Substitutions in a nanobody against the tryptophan synthase alpha chain

The starting design was a 120-residue nanobody modelled against the tryptophan synthase alpha chain (trpA) of Haloarcula marismortui. All structures here were computed, and every statement about binding is a prediction from a modelled interface, not a measurement.

Target: MGLERAFADEPAFVPYLAAGDPNYEASLEYVEALARGGADVIELGLPFSEPIAEGKTIQNAIVRSLEAGMTPDRFFQFVEDLDVDVPLVCMTYYNLIYQYGEGDSESRSDSENASGETASQGPRPFVEKAAAVGIEGLVVPDLPGEEAGPLRTACDEFDLDLVFIVAPTTKGDRLERMLEQVSGYVYVQARLGVTGAREDVDDATEDSLARLSDWDVPKAVGFGIKTGAHAERIVSAGADGIIVGSALVDIVAEGHENGDSTDAVADRLEAKARELKEGALRGAAERPQPERT

Starting nanobody: EVQLVESGGGLVQAGGSLRLSCAASGSTFSDNAVGWYRQAPGKQRVVVASITSGGSTKYSNSVKGRFTISRDNAKNTVYLQMNSLKPEDTAVYYCARTYYGDYFPLYDHWGQGTQVTVSS

Predicted starting complex, target first:
């Protein structure tokens, strides 16, 4: 399990896009633009049509991708078609993972077991396929830690990291048990206030990082990061990396709404990625030096 | 210490109605999205409805038009009105509270569940 390598030498920049937004071919170019801009890990959203309470920006991205024909099998082909050399992480929801093998005749023995009720194989068929196409980790926001055992087992079998998410309310024994099982990195999520309010990202980041300070796992902050200055402050406060989603998805959405060319949107994504990565690097240069020799 | 308690489950005939409640203690729902999930015997837990902090709602196709999710922030409670119930709706129903992240909701608290049994 190797995602923590992306955090070893410098602060990691971890962008997110919904795979296939606004369509398959454009989305390949957008992900590749993020890699050119300095991504160290790329999180790809696998769209799912269940009634998840996502925010409007992300919901609209999911809808655009689904309407353009994204499915789990096309997502796996999308991963194979990408020309990037950074680790890829799949973000999706547990029921999609669990049901992948139930609807796939190759996951059922059609010759012997097509007679009726199909026994579920759980998450293993999805994880096996994800590993086969080169996915190195999973993020599953709706899976409680108490129920993650089958997914953890499949991820261990196929050498995928299961990226752990820490919310402001993740405390005490629950936090300790979850951190003892974490692999790759942790996604640190700060509490949001009122929509549109400007909060000092530094204060929220410091509180979250302080709670995790006793744990030797890379800590990536994924909250409200839109600029190189935000990235700089977060990393200077001690984050090992930054995770950026909605700011990048907004660039894709605006380009689609305006009818901009794929190349123009890709250039804007690359430029924003470079701004964010350079901000993270500045933040690292501002931290106190480690032990002297 | 947040605690979510579901109530209102029970045995009901097909075509009947039930109203589930999810009440929070130790925190409020006003800044959170809430989802209702269900788990039939031997099946995986699935989401059936959700409501954002602003009141926007979504439903699975299997319940759309029959179920209505709503919230009463003054009572710190979210409801699931279930009409025209079918035997397929038999399950344990869970509520789950979320925080909004940058690009996904995080479901960080779950209730213990309430049993709904629909007889034919």

Numbering runs sequentially along each chain, without an antibody scheme. The nanobody's third binding loop, CDR3, reached into a largely hydrophobic pocket. There its Tyr103 lay against target Tyr16, Ile58, Met91, Tyr187, Ile243 and Gly245 and hydrogen-bonded to target Glu43. On either side, binder Phe104 rested on target Met91, Pro141, Ile165 and Tyr187, and binder Asp102 hydrogen-bonded to target Gly245 and Ser246.

Outside the pocket, CDR2 met the target loop around Pro51 to Ala53. The framework also took part, with its Arg45 forming a salt bridge to target Glu147. This design served as the current lead at the outset, and each variant was built on and compared with the lead of the moment.

1. The variant p.Ala33Arg/p.Tyr107Phe was a poorer predicted binder than the starting design. In CDR1, the long arginine only grazed target Pro51 to Ala53. In CDR3, Phe107 stayed against target Asp142 but lost the backbone hydrogen bond to target Pro141. That bond did not involve the tyrosine hydroxyl, so the loop may have shifted, though either substitution could have been responsible.

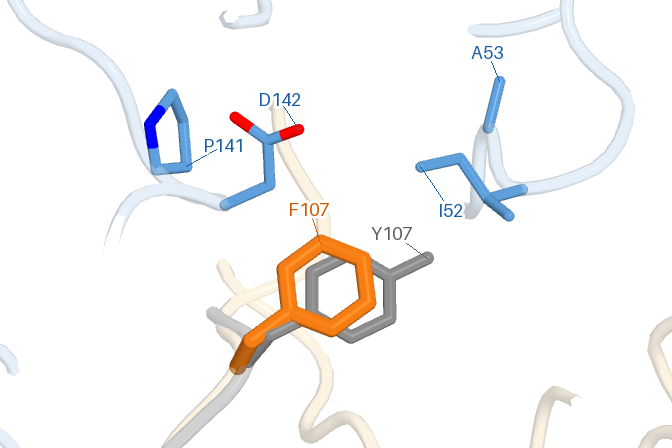
The p.Tyr107Phe site, with the old side chain in gray, the new one in orange, and target Ile52, Ala53, Pro141 and Asp142 in blue. The close-ups each come from a single predicted structure, whose polar contacts are dashed; the text follows the consensus of the predictions, so the two can differ.

2. With p.Ser50Val/p.Pro105Thr/p.Tyr107Phe, predicted affinity decreased slightly, and the starting design remained the lead. Thr105 in CDR3 exchanged proline's packing for hydrogen bonds to target Ala53 and Tyr93. Val50 in CDR2, lacking a hydroxyl, gave up serine's bond to the backbone of target Pro51, and binder Lys58 lost its bond to target Ile52. The losses may have narrowly outweighed the gains.

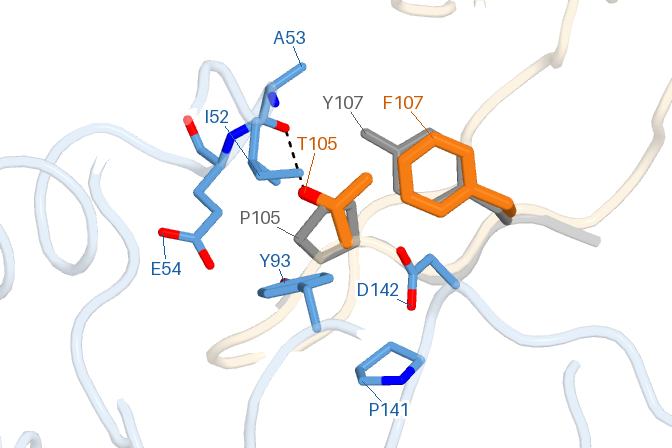
The substitutions p.Pro105Thr/p.Tyr107Phe beside target Ala53, Glu54, Tyr93, Pro141 and Asp142.

3. For p.Ser27Phe/p.Ser50Val/p.Pro105Thr/p.Leu106His/p.Tyr107Phe, the modelled interface improved slightly, and all five substitutions entered the current lead. Binder Thr105 now hydrogen-bonded to target Glu54 as well as Ala53 and Tyr93. Binder His106 bonded to the backbone of target Pro141, and binder Val50 settled against target Ile52 and Ala53. Only Phe27 and His106 distinguished this nanobody from the previous variant. Phe27, in CDR1, made no lasting contact, but their effects were not separated.

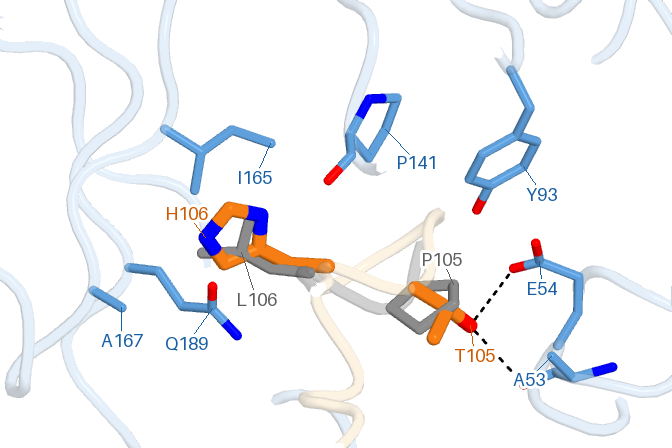
The substitutions p.Pro105Thr/p.Leu106His among target Ala53, Glu54, Tyr93, Pro141, Ile165 and Gln189.

4. At the end of CDR3, p.His109Tyr was predicted to be neutral and was not kept. The larger ring lay against target Arg174, which histidine had only brushed. Meanwhile, hydrogen bonds from binder Thr105 to target Glu54 and from binder Asp108 to target Thr169 disappeared, perhaps cancelling the gain.

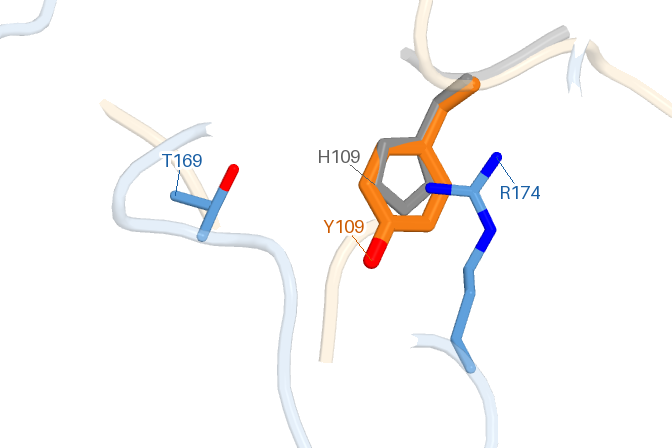
The p.His109Tyr site with target Thr169 and Arg174.

5. The pair p.Asn32Tyr/p.His106Leu left predicted affinity about the same, so the lead stood. Tyr32 in CDR1 scarcely reached target Leu192. The restored binder Leu106 replaced histidine's hydrogen bond with nonpolar contact to target Pro141 and stayed against target Ile165, suggesting that the bond was dispensable.

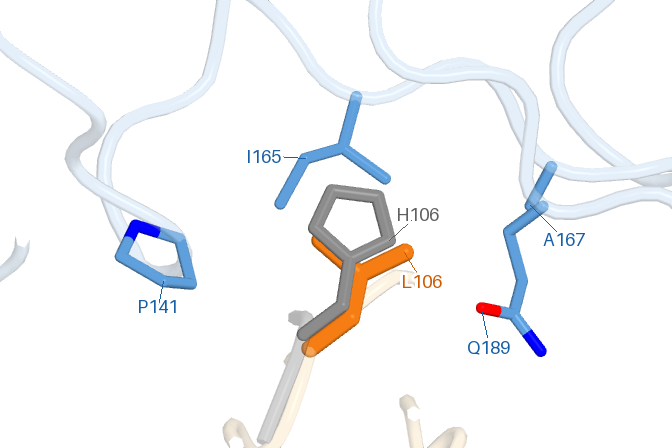
The p.His106Leu site with target Pro141, Ile165, Ala167 and Gln189.

6. Combining p.Val34Met/p.His106Leu gave neither a better nor a poorer predicted binder, and neither change was adopted. Position 34 in CDR1 made no persistent target contact with either side chain. Binder Leu106 again rested on target Pro141 and Ile165, further evidence that packing could stand in for histidine's polar contact.

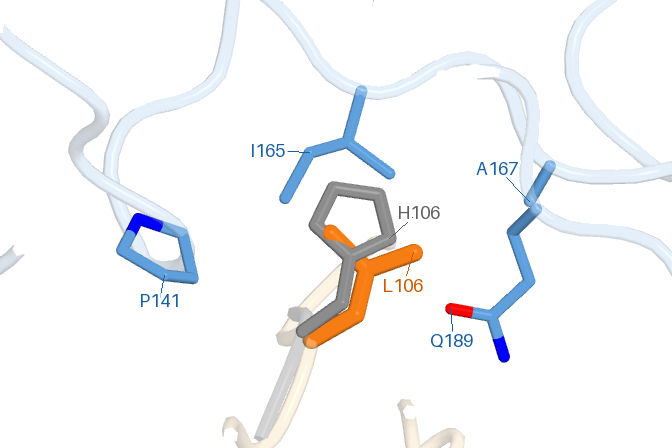
Target Pro141, Ile165, Ala167 and Gln189 around p.His106Leu.

7. On its own, p.His106Tyr was predicted to be deleterious and was dropped. Tyrosine contacted target Pro141, Ile165 and Ala167 but did not reproduce histidine's hydrogen bond. Its binder neighbour Thr105 also lost its bonds to target Glu54. The bigger ring probably could not fit without disturbing the adjacent part of CDR3.

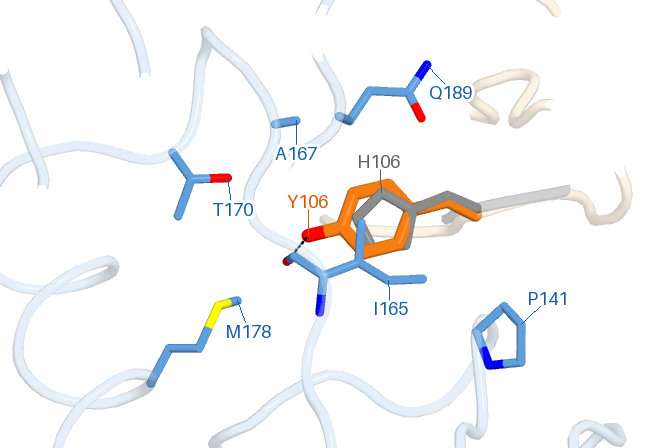
The p.His106Tyr site among target Pro141, Ile165, Ala167, Thr170, Met178 and Gln189.

8. Predicted affinity increased with p.Ala33His/p.Val34Met/p.Phe107Tyr, which became the current lead. The restored binder Tyr107 kept the contacts with target Pro141 and Asp142 and added packing against target Tyr93. Neither CDR1 residue engaged the target consistently. The visible gain was thus at binder position 107, although His33 and Met34 may have helped indirectly by shaping the loops.

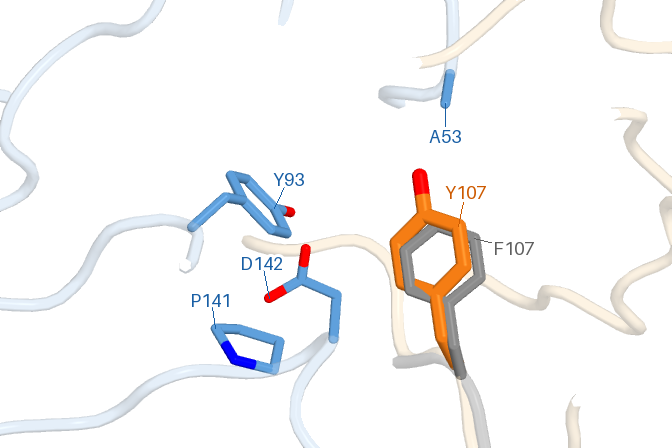
The p.Phe107Tyr site with target Ala53, Tyr93, Pro141 and Asp142.

9. The modelled interface deteriorated sharply with p.Tyr59Arg/p.Tyr100Leu/p.Thr105His/p.His106Val, and the set was discarded. In CDR3, Leu100 and Val106 lacked their predecessors' hydrogen bonds to target Gln189, and His105 lost threonine's bond to the backbone of target Ala53. Binder Tyr107 also lost contacts with target Tyr93 and Pro141. Position 59 in CDR2 remained marginal, so disruption along CDR3 seemed the likelier cause, though no single substitution could be blamed.

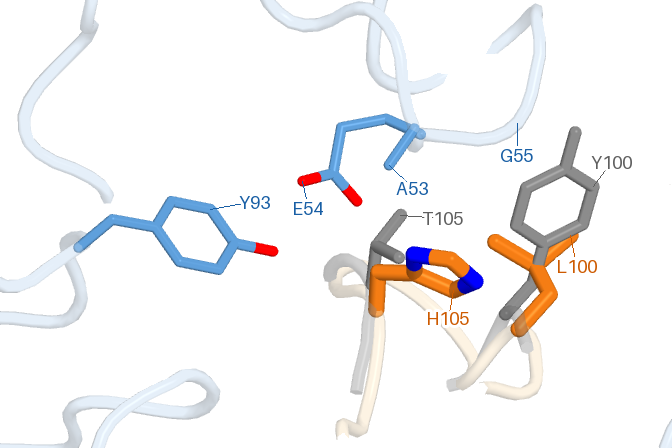
The substitutions p.Tyr100Leu/p.Thr105His beside target Ala53, Glu54, Gly55 and Tyr93.

10. The CDR3 variant p.Tyr99Asn/p.Asp102Leu was a far poorer predicted binder and was set aside. It could not be placed reliably on the target, so its contacts were unknown. In the lead, Tyr99 had lain against target Gln189 and Leu192, while binder Asp102 had hydrogen-bonded to target Gly245 and Ser246. A carboxylate suits backbone amides and a serine hydroxyl in a way leucine cannot, but losing the tyrosine ring may also have mattered.

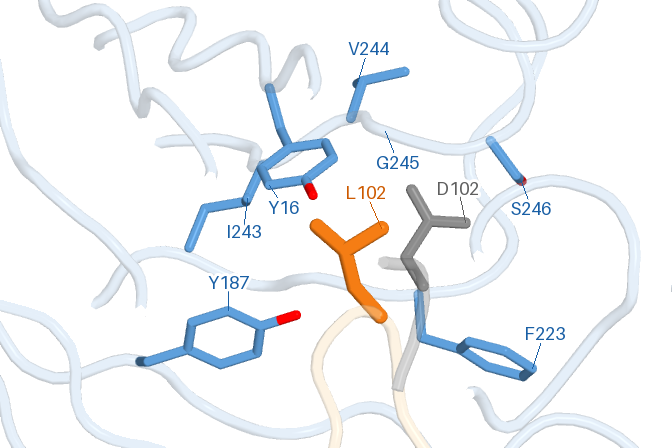
The p.Asp102Leu site with target residues including Phe223, Val244, Gly245 and Ser246.

11. Together, p.Phe27Ser/p.Ser56Asp/p.His106Leu/p.His109Tyr were predicted to be beneficial and were carried forward as the current lead. Binder Tyr109 kept the packing against target Arg174 and added hydrogen bonds to that residue and to the backbone of target Thr169. Binder Leu106 sat on the nonpolar target residues Ile165 and Ala167, while Ser27 in CDR1 and Asp56 in CDR2 had no stable target partners. Tyrosine's longer reach offered a plausible explanation, but the same substitution had been neutral in variant 4, so any benefit apparently depended on its context.

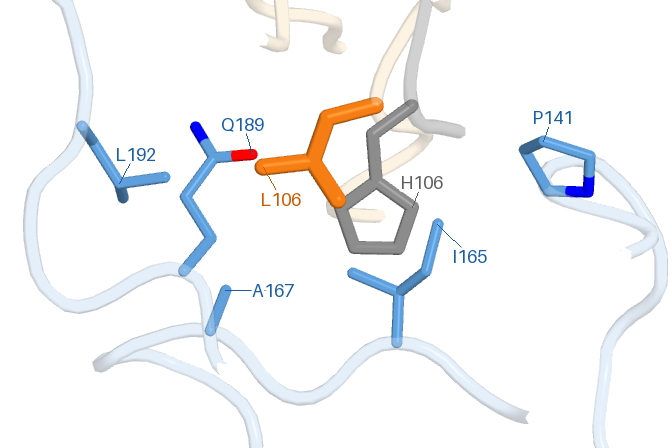
The p.His106Leu site among target Pro141, Ile165, Ala167, Gln189 and Leu192.

12. With p.Tyr103Trp/p.Asp108Ser, predicted affinity decreased steeply, and the lead was retained. No trustworthy binding arrangement emerged, leaving only the old contacts to interpret. Binder Tyr103 had filled the pocket and bonded to target Glu43, and binder Asp108 had bonded to target Thr169 and Arg174. Tryptophan may have been too bulky, serine too short, or both.

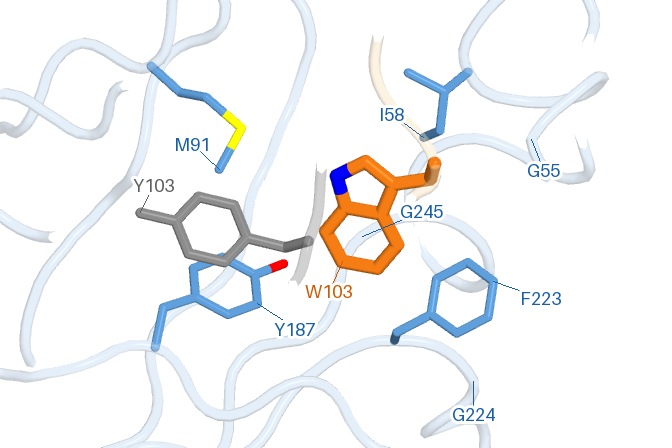
The p.Tyr103Trp site, with the old binder laid onto the new pose, near target Ile58, Met91, Tyr187, Phe223 and Gly245.

13. The CDR1 substitution p.Asn32Ala was predicted to be neutral and was not taken up. Neither asparagine nor alanine held a contact with the target, so trimming the side chain removed nothing evident from the interface.

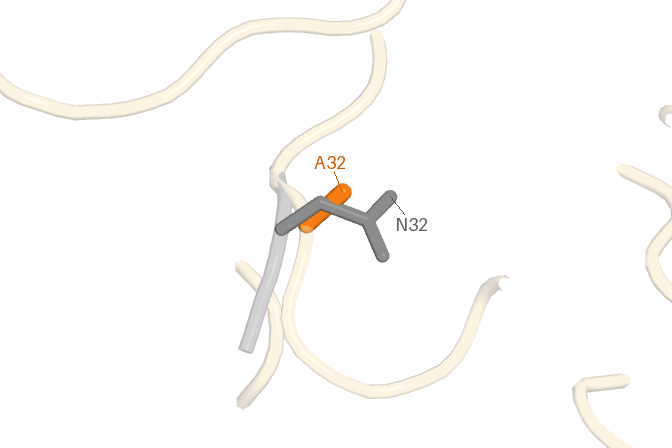
The p.Asn32Ala site, with no target residue near enough to draw.

14. After p.Asn32Asp/p.Asp56Ser, the modelled interface was essentially as good as before, and the lead did not change. Both positions lacked regular target contacts before and after. A close approach between the positive charges of binder Lys58 and target Lys56 went away, but brought no clear predicted benefit.

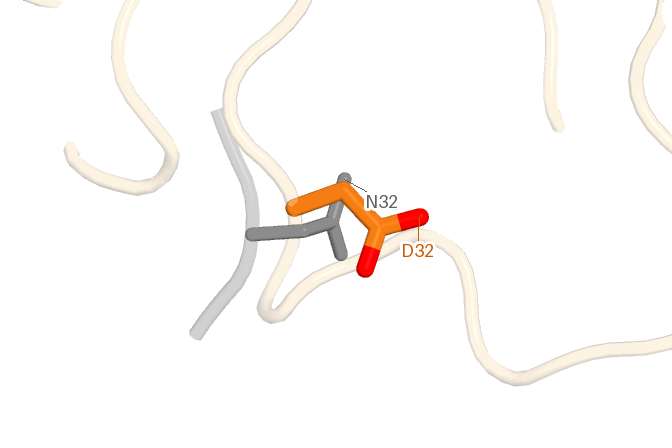
The p.Asn32Asp site, with no target residue within drawing range.

15. Predicted affinity held about level with p.Leu106Ile, leaving the lead in place. Isoleucine, which branches closer to the backbone, leaned on target Gln189 instead of Ile165 and Ala167. Binder Tyr99 also gained contact with target Gln189, while framework Asn61 lost a hydrogen bond to target Glu50. The two arrangements appeared to be an even trade.

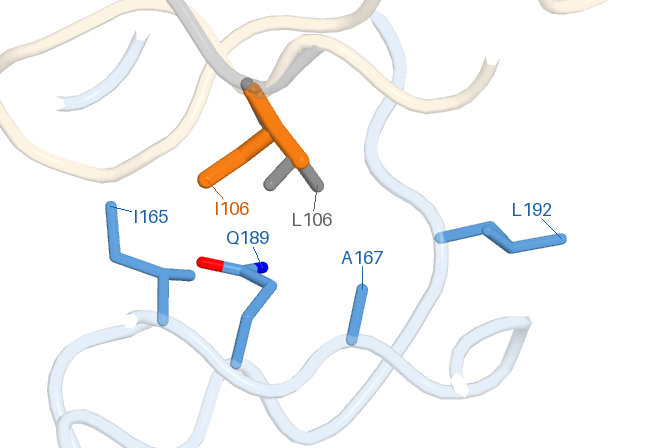
The p.Leu106Ile site with target Ile165, Ala167, Gln189 and Leu192.

16. The variant p.Leu106Ile/p.Tyr109His was a comparable predicted binder and did not replace the lead. Binder Ile106 again met target Gln189, while binder His109 kept none of tyrosine's contacts with target Thr169 and Arg174. The contacts did not explain why this cost so little, and the result cautioned against crediting Tyr109 alone for variant 11.

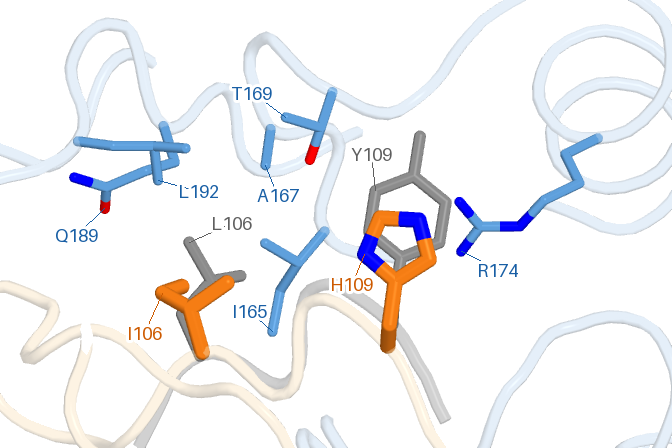
The substitutions p.Leu106Ile/p.Tyr109His with target Ile165, Thr169, Arg174, Gln189 and Leu192.

17. The combination p.Asn32Ala/p.Leu106Ile was a slightly better predicted binder and became the current lead. Binder Ile106 now reached target Leu192 as well as Gln189, and binder Tyr103 added packing against target Glu43. Binder Ala32 still had no consistent contact. Each substitution had been neutral alone, so the small gain may have reflected a subtle resettling of CDR3.

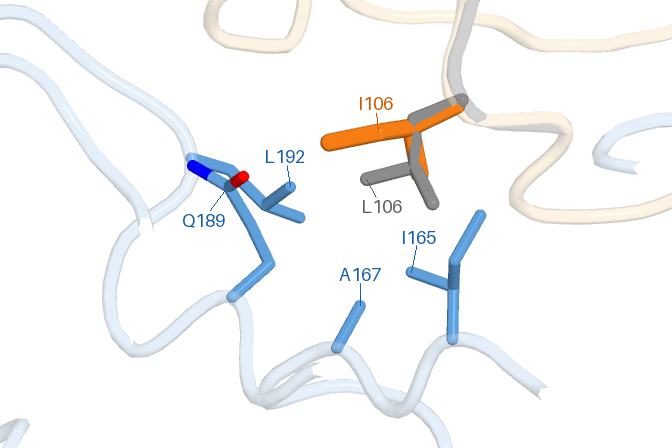
Target Ile165, Ala167, Gln189 and Leu192 around p.Leu106Ile.

18. In CDR3, p.Tyr103Phe was predicted to be strongly deleterious and was not kept. Removing just the hydroxyl eliminated the hydrogen bond to target Glu43. The ring also left target Met91 and Ile243 and met target Phe223 and Ser246. The hydroxyl probably both satisfied a carboxylate within the pocket and held the ring in position.

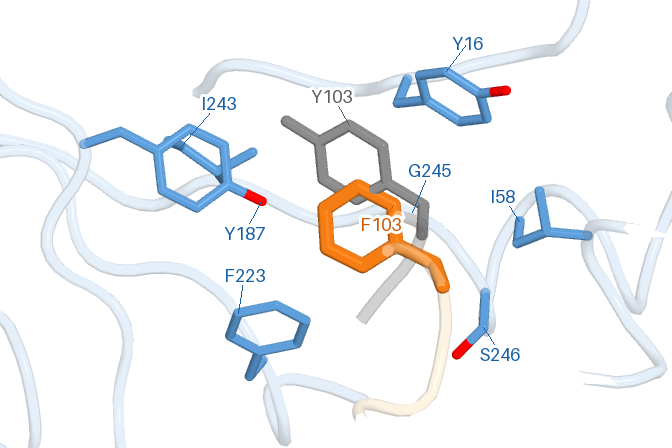
The p.Tyr103Phe site among target Tyr16, Ile58, Tyr187, Phe223, Ile243, Gly245 and Ser246.

19. With p.Thr105Tyr, the modelled interface deteriorated greatly, and the lead stood. Tyrosine spread along target Ala53 to Gly55 and hydrogen-bonded to that backbone, but the bonds to target Glu54 and Tyr93 vanished. Framework Gln44 and Val46 also lost contact with target Tyr94 and Asn95, respectively. The large ring seemed to win local contacts at the expense of the nanobody's overall seating.

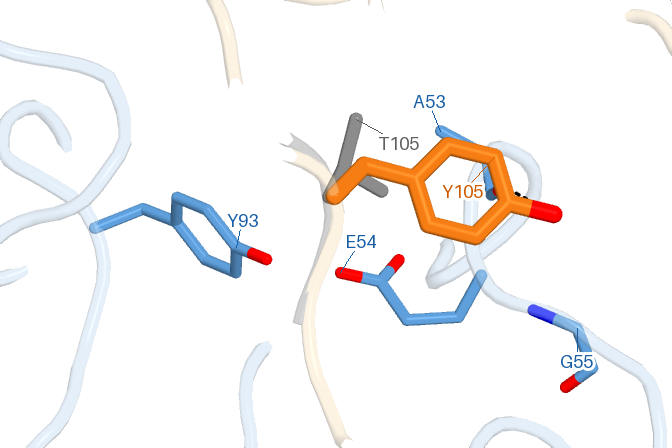
The p.Thr105Tyr site with target Ala53, Glu54, Gly55 and Tyr93.

The best design overall was variant 17: EVQLVESGGGLVQAGGSLRLSCAASGSTFSDAHMGWYRQAPGKQRVVVAVITSGGDTKYSNSVKGRFTISRDNAKNTVYLQMNSLKPEDTAVYYCARTYYGDYFTIYDYWGQGTQVTVSS

It differed from the start by p.Asn32Ala/p.Ala33His/p.Val34Met/p.Ser50Val/p.Ser56Asp/p.Pro105Thr/p.Leu106Ile/p.His109Tyr. It was a far better predicted binder than the starting design, and its interface was modelled with confidence.

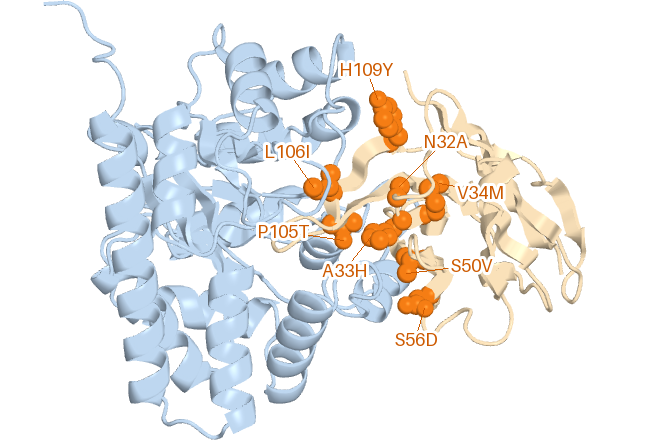
The whole final complex, with the target in pale blue, the binder in pale orange and the side chains that differ from the start as orange spheres.

Against this target, the predictions favored above all a tyrosine at binder position 103, with its ring in the pocket and its hydroxyl on target Glu43. Every lead flanked it with Asp102, bonded to target Gly245 and Ser246, and with Phe104 on the hydrophobic surface around target Met91 and Ile165. Binder Tyr99, Tyr100, Asp102 and Asp108 looked worth preserving, although they were replaced only in combinations. Binder Phe104 and the framework contacts, including the Arg45 salt bridge, were never directly tested.

Around that core, the predictions favored a small hydrogen-bonding threonine at binder position 105, facing target Ala53, Glu54 and Tyr93, and a medium-sized side chain at 106, where isoleucine, leucine and histidine all served. The best design also placed valine at 50 against target Ile52 and Ala53, tyrosine at 107 against target Tyr93 and Asp142, and tyrosine at 109 against target Arg174, though the individual case for each was weaker. Binder position 32 tolerated varied side chains. The changes to avoid, by these predictions, were removing the hydroxyl at 103, putting a ring as large as tyrosine's at 105 or 106, and stripping hydrogen-bonding side chains from several CDR3 positions at once.